Editing a minibinder against a pterin pyrophosphokinase

The target is 2-amino-4-hydroxy-6-hydroxymethyldihydropteridine pyrophosphokinase from Hyphomonadaceae: MKEAALAFGSNLGDSRAMIERAIAVLGEMAAVRVTRVSSFYRTPPWGVDDQPDFINACALVETSYSPEALLAACKDLEKALGREEATRWGPRLIDVDVLWMAGETRDTATLSLPHPRLTERAFVLVPLAEIGPNLEIGGARVQAHLARLKADDRDAVIALE

The starting binder has 63 residues: MKFKFLRFDDQLFVLAFDDDNVYLFIFKDGKISEEEAKEIAEKIIKGELEENEDVIAVAMPRA

Co-folded model of the target and the binder:
């Protein structure tokens, strides 16, 4: 099994419960062992003024999936959980992404690994640094990537109780 | 086929495992019995019943 990092985001419905349930499902899969789960964080929506704040979290897992299979499982889980609300409205209610997998690199039309924007996103780096500050991603430790962000961007990511 | 259950106040999740897939069923009735939920899940997998407003079904890769 290889270590991987996942990101979760939701801003519709009971966002914390939805993320908790996504993690619970992943933990029952034989190909996945959840090793760490971050606190939950509230963040402002990027570039969309009339949406609720996001709830974000990260998890560390050990997995026997290939990067492509792990991504496919995450996206199928998004659809299952989002379809639970689909009779009411629209787009996905939860985002489940693969950030990184130990020893794996992808740069294809369907998968970039490590995730290309994780080093720019406080709502990823804050929860990820909680559970994996010393992980080496993109040529530096997660905590170093976090330290490079503007303080205002880091401070907008607020831990939930 | 092996089954696992995750019960929440408002939903029951059923995971069913075969050689190739993990099936996830989301039952909106959190008080449905595991036995009834398993029967419905088995029927959907066999094509004897379709998903509907009360149960959502998704297949995911096993590995």
């Amino acid at each position: 099994m290889k270590e991987a990092a996942l990101a979760f985001g939701s801003n519709l419905g009971d966002s914390r419960a939805m993320i908790e349930r996504a993690i619970a499902v992943l933990g029952e899969m034989a190909a996945v062992r959840v090793t760490r789960v971050s606190s939950f964080y509230r963040t402002p929506p990027w570039g969309v003024d009339d949406q609720p704040d996001f709830i974000n979290a990260c998890a560390l897992v050990e997995t026997s999936y290939s990067p492509e299979a792990l991504l496919a499982a995450c996206k199928d889980l998004e659809k299952a959980l989002g379809r639970e609300e689909a009779t009411r409205w629209g787009p996905r209610l939860i985002d489940v992404d693969v950030l990184w997998m130990a020893g794996e690199t992808r740069d294809t039309a369907t998968l970039s690994l490590p995730h290309p924007r994780l080093t720019e996103r406080a709502f990823v780096l804050v929860p990820l640094a909680e559970i994996g500050p010393n992980l080496e991603i993109g040529g530096a430790r997660v905590q170093a990537h976090l330290a490079r962000l503007k303080a205002d961007d880091r401070d907008a990511v607020i831990a939930l109780e | 086929m092996k089954f696992k259950f995750l019960r929440f106040d408002d939903q029951l999740f059923v995971l069913a495992f075969d050689d190739d897939n993990v099936y996830l069923f989301i039952f909106k009735d959190g008080k449905i019995s595991e036995e009834e939920a398993k029967e419905i899940a088995e029927k959907i997998i066999k094509g004897e019943l379709e998903e509907n407003e009360d149960v959502i079904a998704v297949a995911m890769p096993r590995a």

The site is a largely helical patch of the target. One stretch supplies R21, A24, V25 and E28, followed by a loop bearing M29, A30 and A31. Another runs from the loop residue Y65 through A69 to E84. Small and hydrophobic side chains sit among charged ones, and the binder lays four strands against them. All structures and effects on binding here are computed, and none has been tested at the bench.

Every edit is to the binder and is judged against the reference, the best design so far, which begins as the starting sequence.

1. V58->T. The binder's V58, on strand 4, rests against the target's D76 and A80. The mutant is predicted to bind more avidly than the reference, and takes its place. Threonine keeps the contact with A80 but not with D76. It has valine's branched shape with a hydroxyl in place of one methyl, which may be tolerable beside an aspartate, but the contacts do not explain a gain.

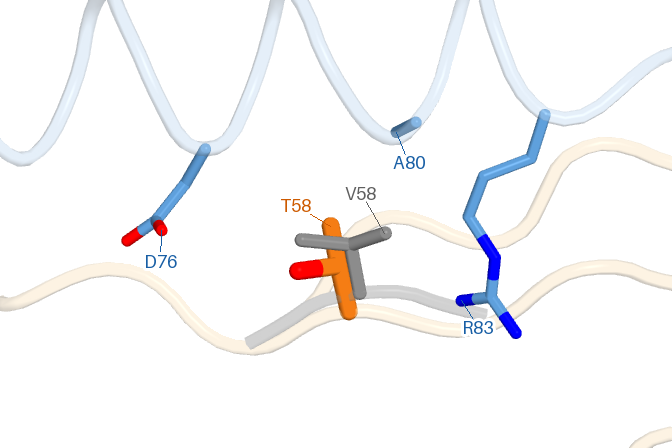
V58->T beside the target's D76, A80 and R83, with the old side chain gray, the new one orange and target residues blue. Each close-up shows one of several predicted models, with close polar atoms joined by dashes; only those that persist from model to model count as bonds in the text.

2. E51->Y + I56->D + P61->E. The binder's loop residue E51 forms a salt bridge with the target's R83, and I56 on strand 4 leans on the same arginine. Farther along, P61 sits against the target's Y65 and hydrogen-bonds to it through the backbone. In the model, this variant behaves as a badly compromised binder, and it is dropped. Y51 finds no steady partner, D56 only grazes R83, and E61 just brushes M29, Y65 and D76. The binder's I26 also loses the target's A80. Loosening both ends of this edge probably accounts for the damage, though no single edit can be blamed.

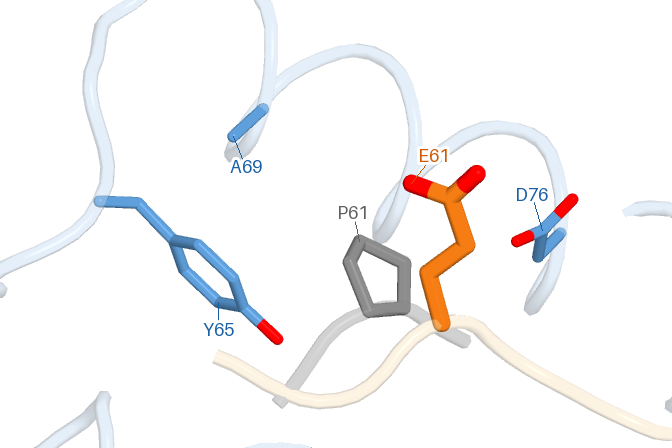
P61->E with the target's Y65, A69 and D76.

3. K4->N. On strand 1, the binder's K4 lies along the target's E28, makes a salt bridge with it and hydrogen-bonds to its backbone. The thing to know about this edit is that it is predicted to weaken the interaction greatly, so K4 stays. Asparagine manages only a hydrogen bond to E28. Short and neutral, it likely cannot replace a long side chain that offers the glutamate both surface and an opposite charge.

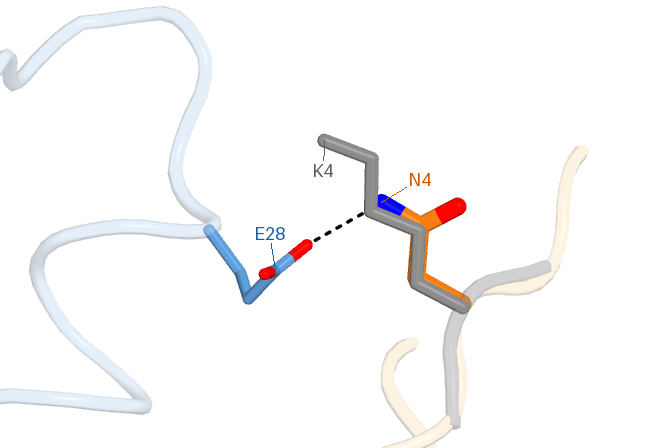
K4->N next to the target's E28.

4. L15->N. The binder's L15, on strand 2, makes only glancing contact with the target's V25 and E28. The variant is expected to lose much of its affinity and is set aside. The model cannot place it on the target with confidence, so there are no new contacts to read. Leucine may support neighboring side chains or the strand itself, a job that a small polar residue would do poorly. Light contact does not make a position free to change.

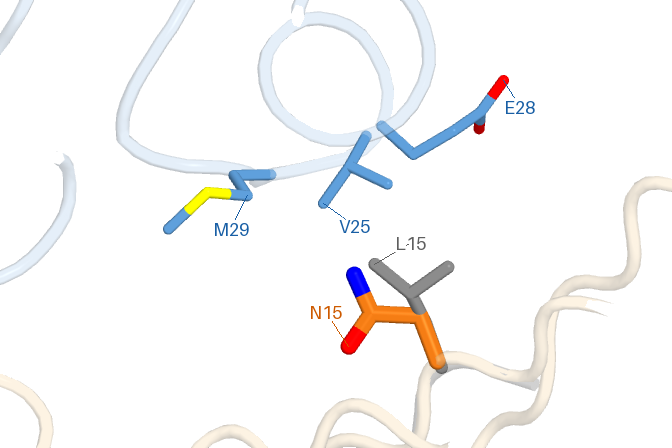
L15->N, laid onto the earlier design's pose, with the target's V25, E28 and M29.

5. R62->A. The binder's R62, in the tail after strand 4, skims the target's A30, A31 and Y65. When the edit is applied, binding is predicted to strengthen, and this design becomes the reference. Alanine itself only brushes A31 and Y65, but the binder's V22 now meets the target's M29, and P61 reaches A73. Removing a bulky, flexible side chain with no firm partner may let its surroundings settle closer.

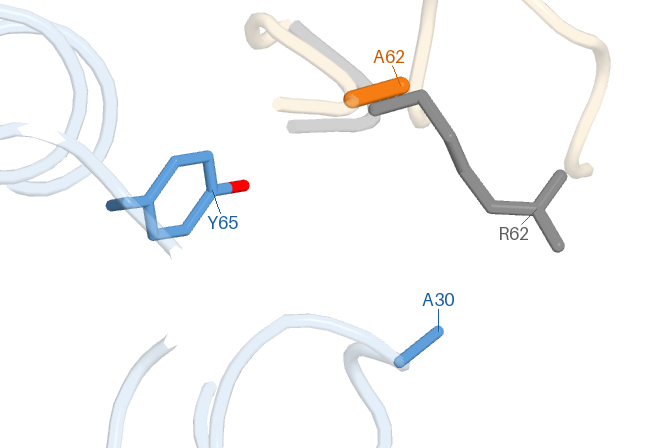
R62->A near the target's A30 and Y65.

6. A59->V. The binder's A59, on strand 4, has only faint contact with the target's D76. The mutant is predicted to bind about as well as the reference, which is unchanged. Valine is just as marginal a neighbor of D76. Side chains alternate faces along a strand, so with positions 58 and 60 facing the target, this one probably points away.

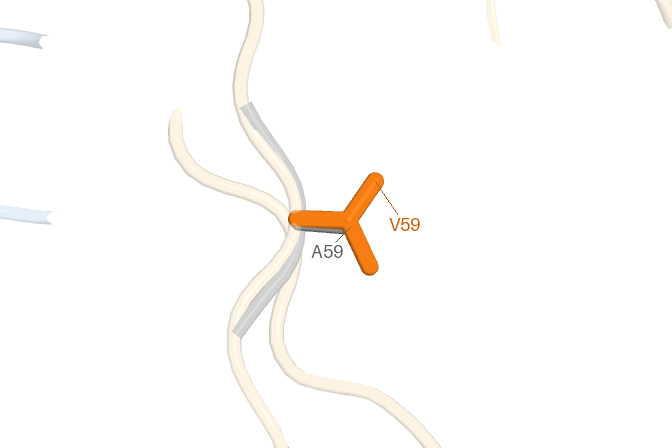
A59->V, with no target residue close enough to be drawn.

7. Q11->E. The binder's Q11, on strand 2, hydrogen-bonds to the target's R21. In the model, this variant behaves as a binder roughly equivalent to the reference, and Q11 is retained. Glutamate turns the link into a salt bridge, but also puts a negative charge near the target's E84. The attraction and repulsion plausibly cancel.

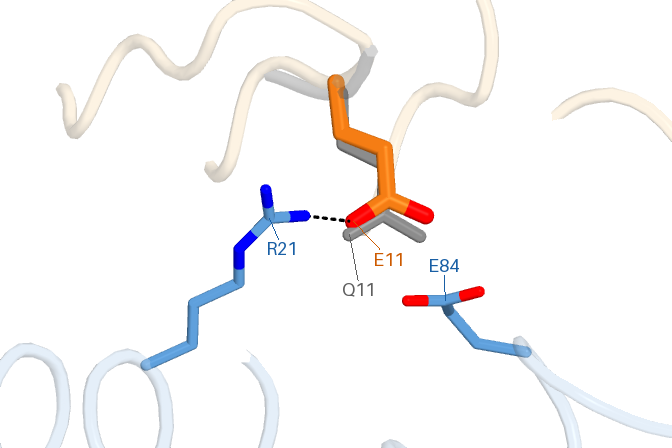
Q11->E with the target's R21 and E84.

8. T58->V. The binder's T58 rests on the target's A80, and this edit restores the original residue in a design that now carries A62. The thing to know is that it leaves the predicted interaction essentially alone, so threonine stays. Valine touches both D76 and A80, and the binder's K28 picks up the target's E84. The advantage threonine showed in trial 1 does not recur, suggesting that it depends on the surrounding sequence.

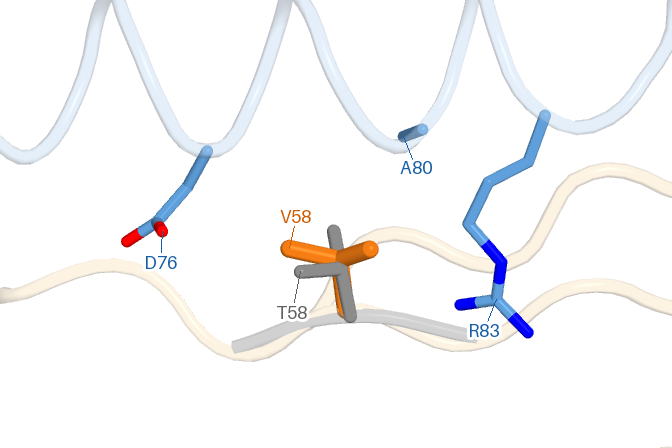
T58->V beside the target's D76, A80 and R83.

9. L6->F. On strand 1, the binder's L6 nestles among the target's A24, V25 and E28. The variant is expected to lose affinity and is not kept. Phenylalanine touches the same residues, but the neighborhood rearranges. The binder's D10 and Q11 lose their polar links to the target's R21, and F13 leaves L81. In exchange, the binder's D9 pairs with R21, F8 reaches the target's E20, and L15 meets E28. The ring seems too large to fit without shifting the strands.

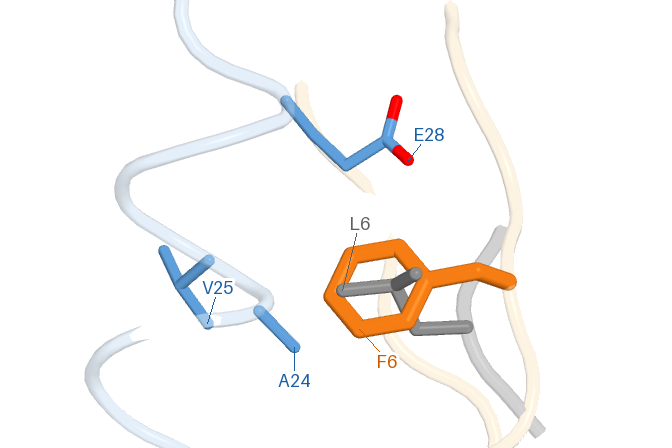
L6->F against the target's A24, V25 and E28.

10. L6->W + F17->Y + I26->Q. The binder's L6 sits against the target's A24, V25 and E28, F17 on strand 2 skims E28, M29 and A30, and I26 on strand 3 covers A80 and L81. When these edits are applied, binding is predicted to weaken sharply, and the reference stands. No reliable arrangement of the complex emerges. Tryptophan may crowd a spot where phenylalanine already fared poorly, and glutamine puts a polar group over a hydrophobic patch, but their effects cannot be separated from each other or from the tyrosine's.

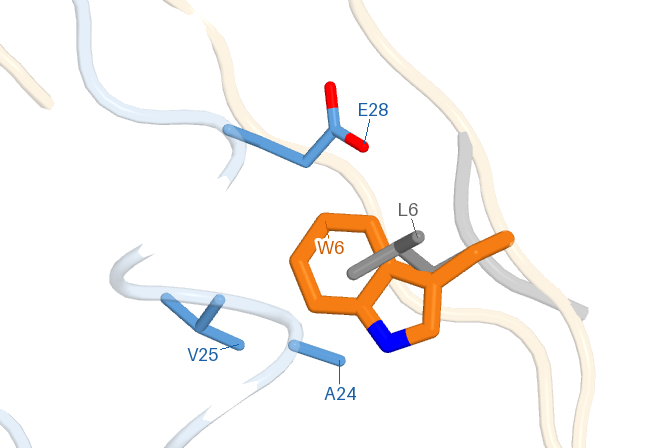
L6->W, laid onto the earlier design's pose, with the target's A24, V25 and E28.

11. T58->D. The binder's T58 again starts in contact with the target's A80. The mutant is predicted to bind less avidly than the reference and is discarded. Aspartate keeps A80 and even adds a salt bridge to the target's R83, so the contacts alone do not explain the loss. It may be uncomfortable near the target's D76, and it generally suits a strand less well than threonine or valine, which branch close to the backbone.

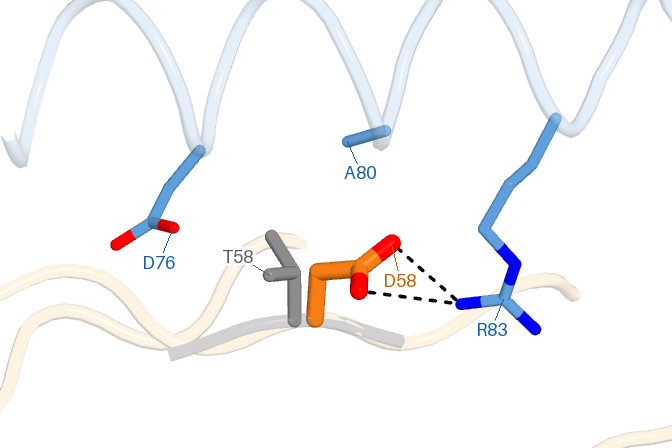
T58->D beside the target's D76, A80 and R83.

12. L6->Y. The binder's L6 fills the space by the target's A24, V25 and E28. In the model, this variant behaves as a severely compromised binder, so leucine remains. Its position on the target is too uncertain to interpret. Here an edit at position 6 is enough on its own to unsettle the complex, perhaps because tyrosine adds to phenylalanine's bulk a hydroxyl that needs both room and a partner.

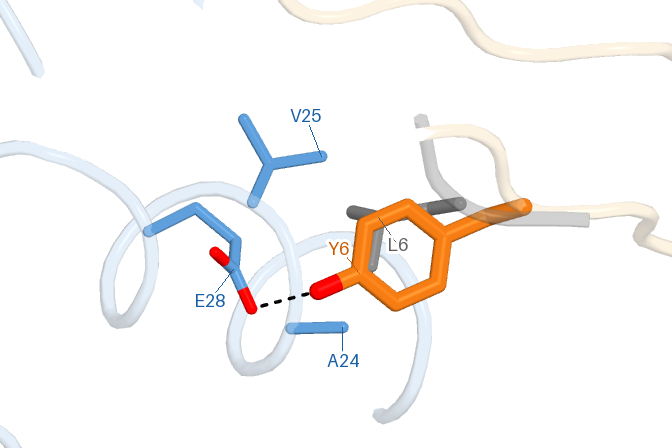
L6->Y with the target's A24, V25 and E28.

13. K4->I. The binder's K4 holds the target's E28 by side-chain contact, a salt bridge and a hydrogen bond to the backbone. The thing to know about this edit is that it weakens the predicted interaction drastically, and it is not carried forward. Isoleucine still lies against E28 but makes neither polar link, and the binder's V22 loses the target's M29. Asparagine kept a hydrogen bond and isoleucine keeps the surface contact, yet both fare badly, which points to the positive charge and its reach.

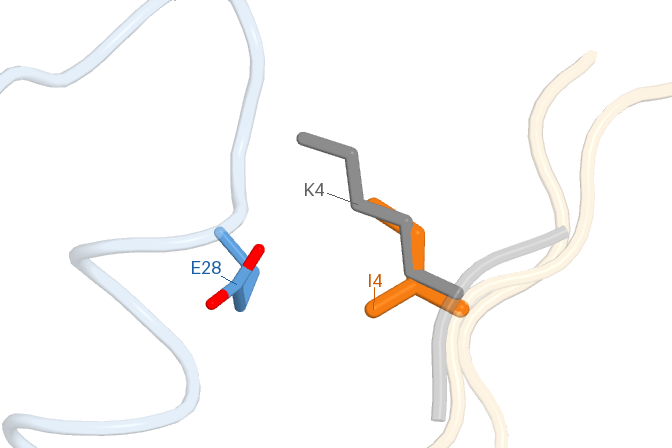
K4->I next to the target's E28.

14. L6->Y + I56->R + M60->K. The binder's L6 touches the target's A24, V25 and E28, I56 leans on R83, and M60 on strand 4 spreads across M29, A73, D76 and L77. The variant is expected to lose a great deal of affinity, leaving the reference in place. The model finds no convincing way to seat it. Arginine beside the target's R83 and lysine on a mostly hydrophobic patch both look awkward, but L6->Y alone was already this disruptive, so little can be concluded about either.

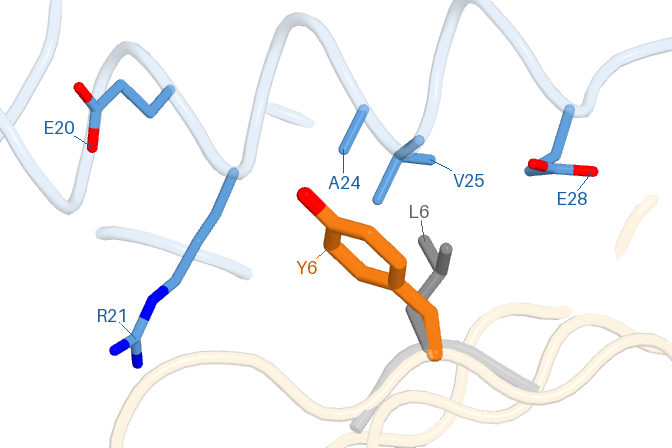
L6->Y, laid onto the earlier design's pose, with the target's E20, R21, A24, V25 and E28.

15. F17->Q + I56->T + A63->S. The binder's F17 skims the target's E28, M29 and A30, I56 rests on R83, and the terminal A63 brushes Y65 and A69. When these edits are applied, binding is predicted to strengthen, and all three enter the reference. Q17 hydrogen-bonds to the backbone of the target's E28 and A30 and lies against M29, while T56 and S63 keep their predecessors' contacts. The binder's L15 closes onto E28 and M29, and T58 onto D76. Meanwhile, K4 gives up its bond to the E28 backbone, V22 leaves M29, and M60 leaves A73. An amide can satisfy exposed backbone groups as a phenyl ring cannot, which makes Q17 a plausible contributor, but the gain belongs to the set.

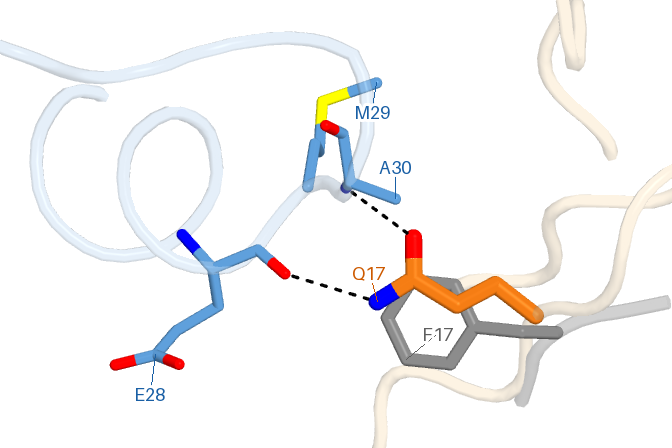
F17->Q with the target's E28, M29 and A30.

16. T58->V. The binder's T58 now touches both D76 and A80 on the target. The mutant is predicted to bind much as the reference does, so T58 stays. Valine keeps both contacts, while the binder's I26 gains the target's L81 and E51 loses its salt bridge to R83. As in trial 8, the compact branched shape seems to matter more than the hydroxyl.

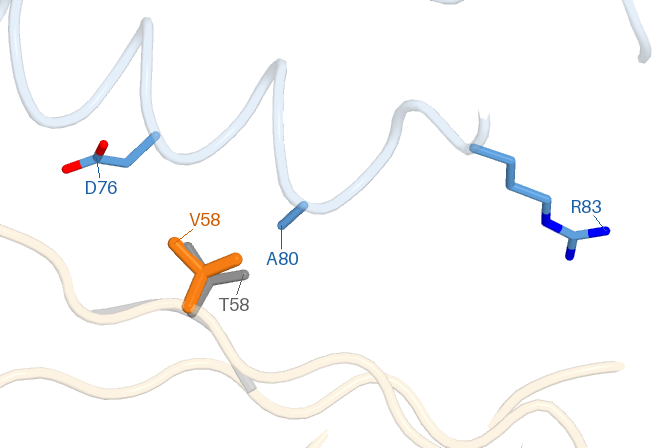
T58->V beside the target's D76, A80 and R83.

17. K4->R. The binder's K4 lies along the target's E28 and forms a salt bridge with it. In the model, this variant behaves as a binder on a par with the reference, and lysine is kept. Arginine preserves both interactions. Set beside asparagine and isoleucine, this suggests that the position needs a long, positive side chain, and either one will serve.

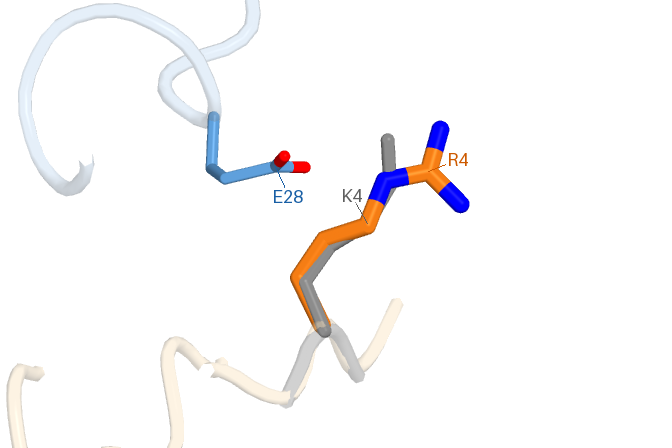
K4->R next to the target's E28.

The best design overall comes from trial 15 and carries F17->Q + I56->T + V58->T + R62->A + A63->S. It is predicted to bind far better than the starting design, and its interface is modeled with confidence.

Its sequence is: MKFKFLRFDDQLFVLAQDDDNVYLFIFKDGKISEEEAKEIAEKIIKGELEENEDVTATAMPAS

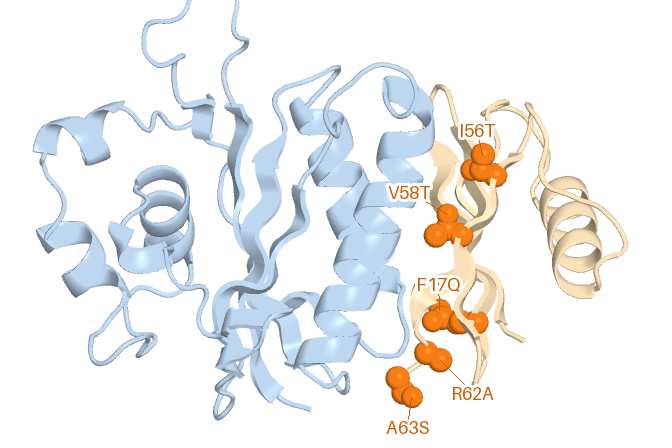
The whole final complex, with the target pale blue, the binder pale orange and the side chains that differ from the start shown as orange spheres.

What does this target want from a binder? Around the target's A24, V25 and E28, the predictions favor lysine or arginine at binder position 4, leucine over an aromatic ring at 6, and leucine over asparagine at 15. The best design also offers the neighboring target backbone a hydrogen-bonding glutamine at 17, though that edit was never tried alone. The binder's F8, F13 and L24 cover the target's R21, V25 and L81 between them and were never varied. D10 and Q11 give R21 polar partners, and glutamate at 11 brings no predicted gain.

Along the target's other helix, the predictions favor a compact, branched threonine or valine at binder position 58, over A80, and alanine over arginine at 62. The best design keeps the binder's I26 against A80 and E84, E51 and T56 against R83, M60 against D76, and P61 against Y65, A72 and A73. These positions were only changed in groups, so their individual needs are less certain. The clearest things to avoid are losing the charge at 4, adding an aromatic ring at 6, putting a small polar residue at 15, and placing aspartate at 58, even though it makes a new salt bridge.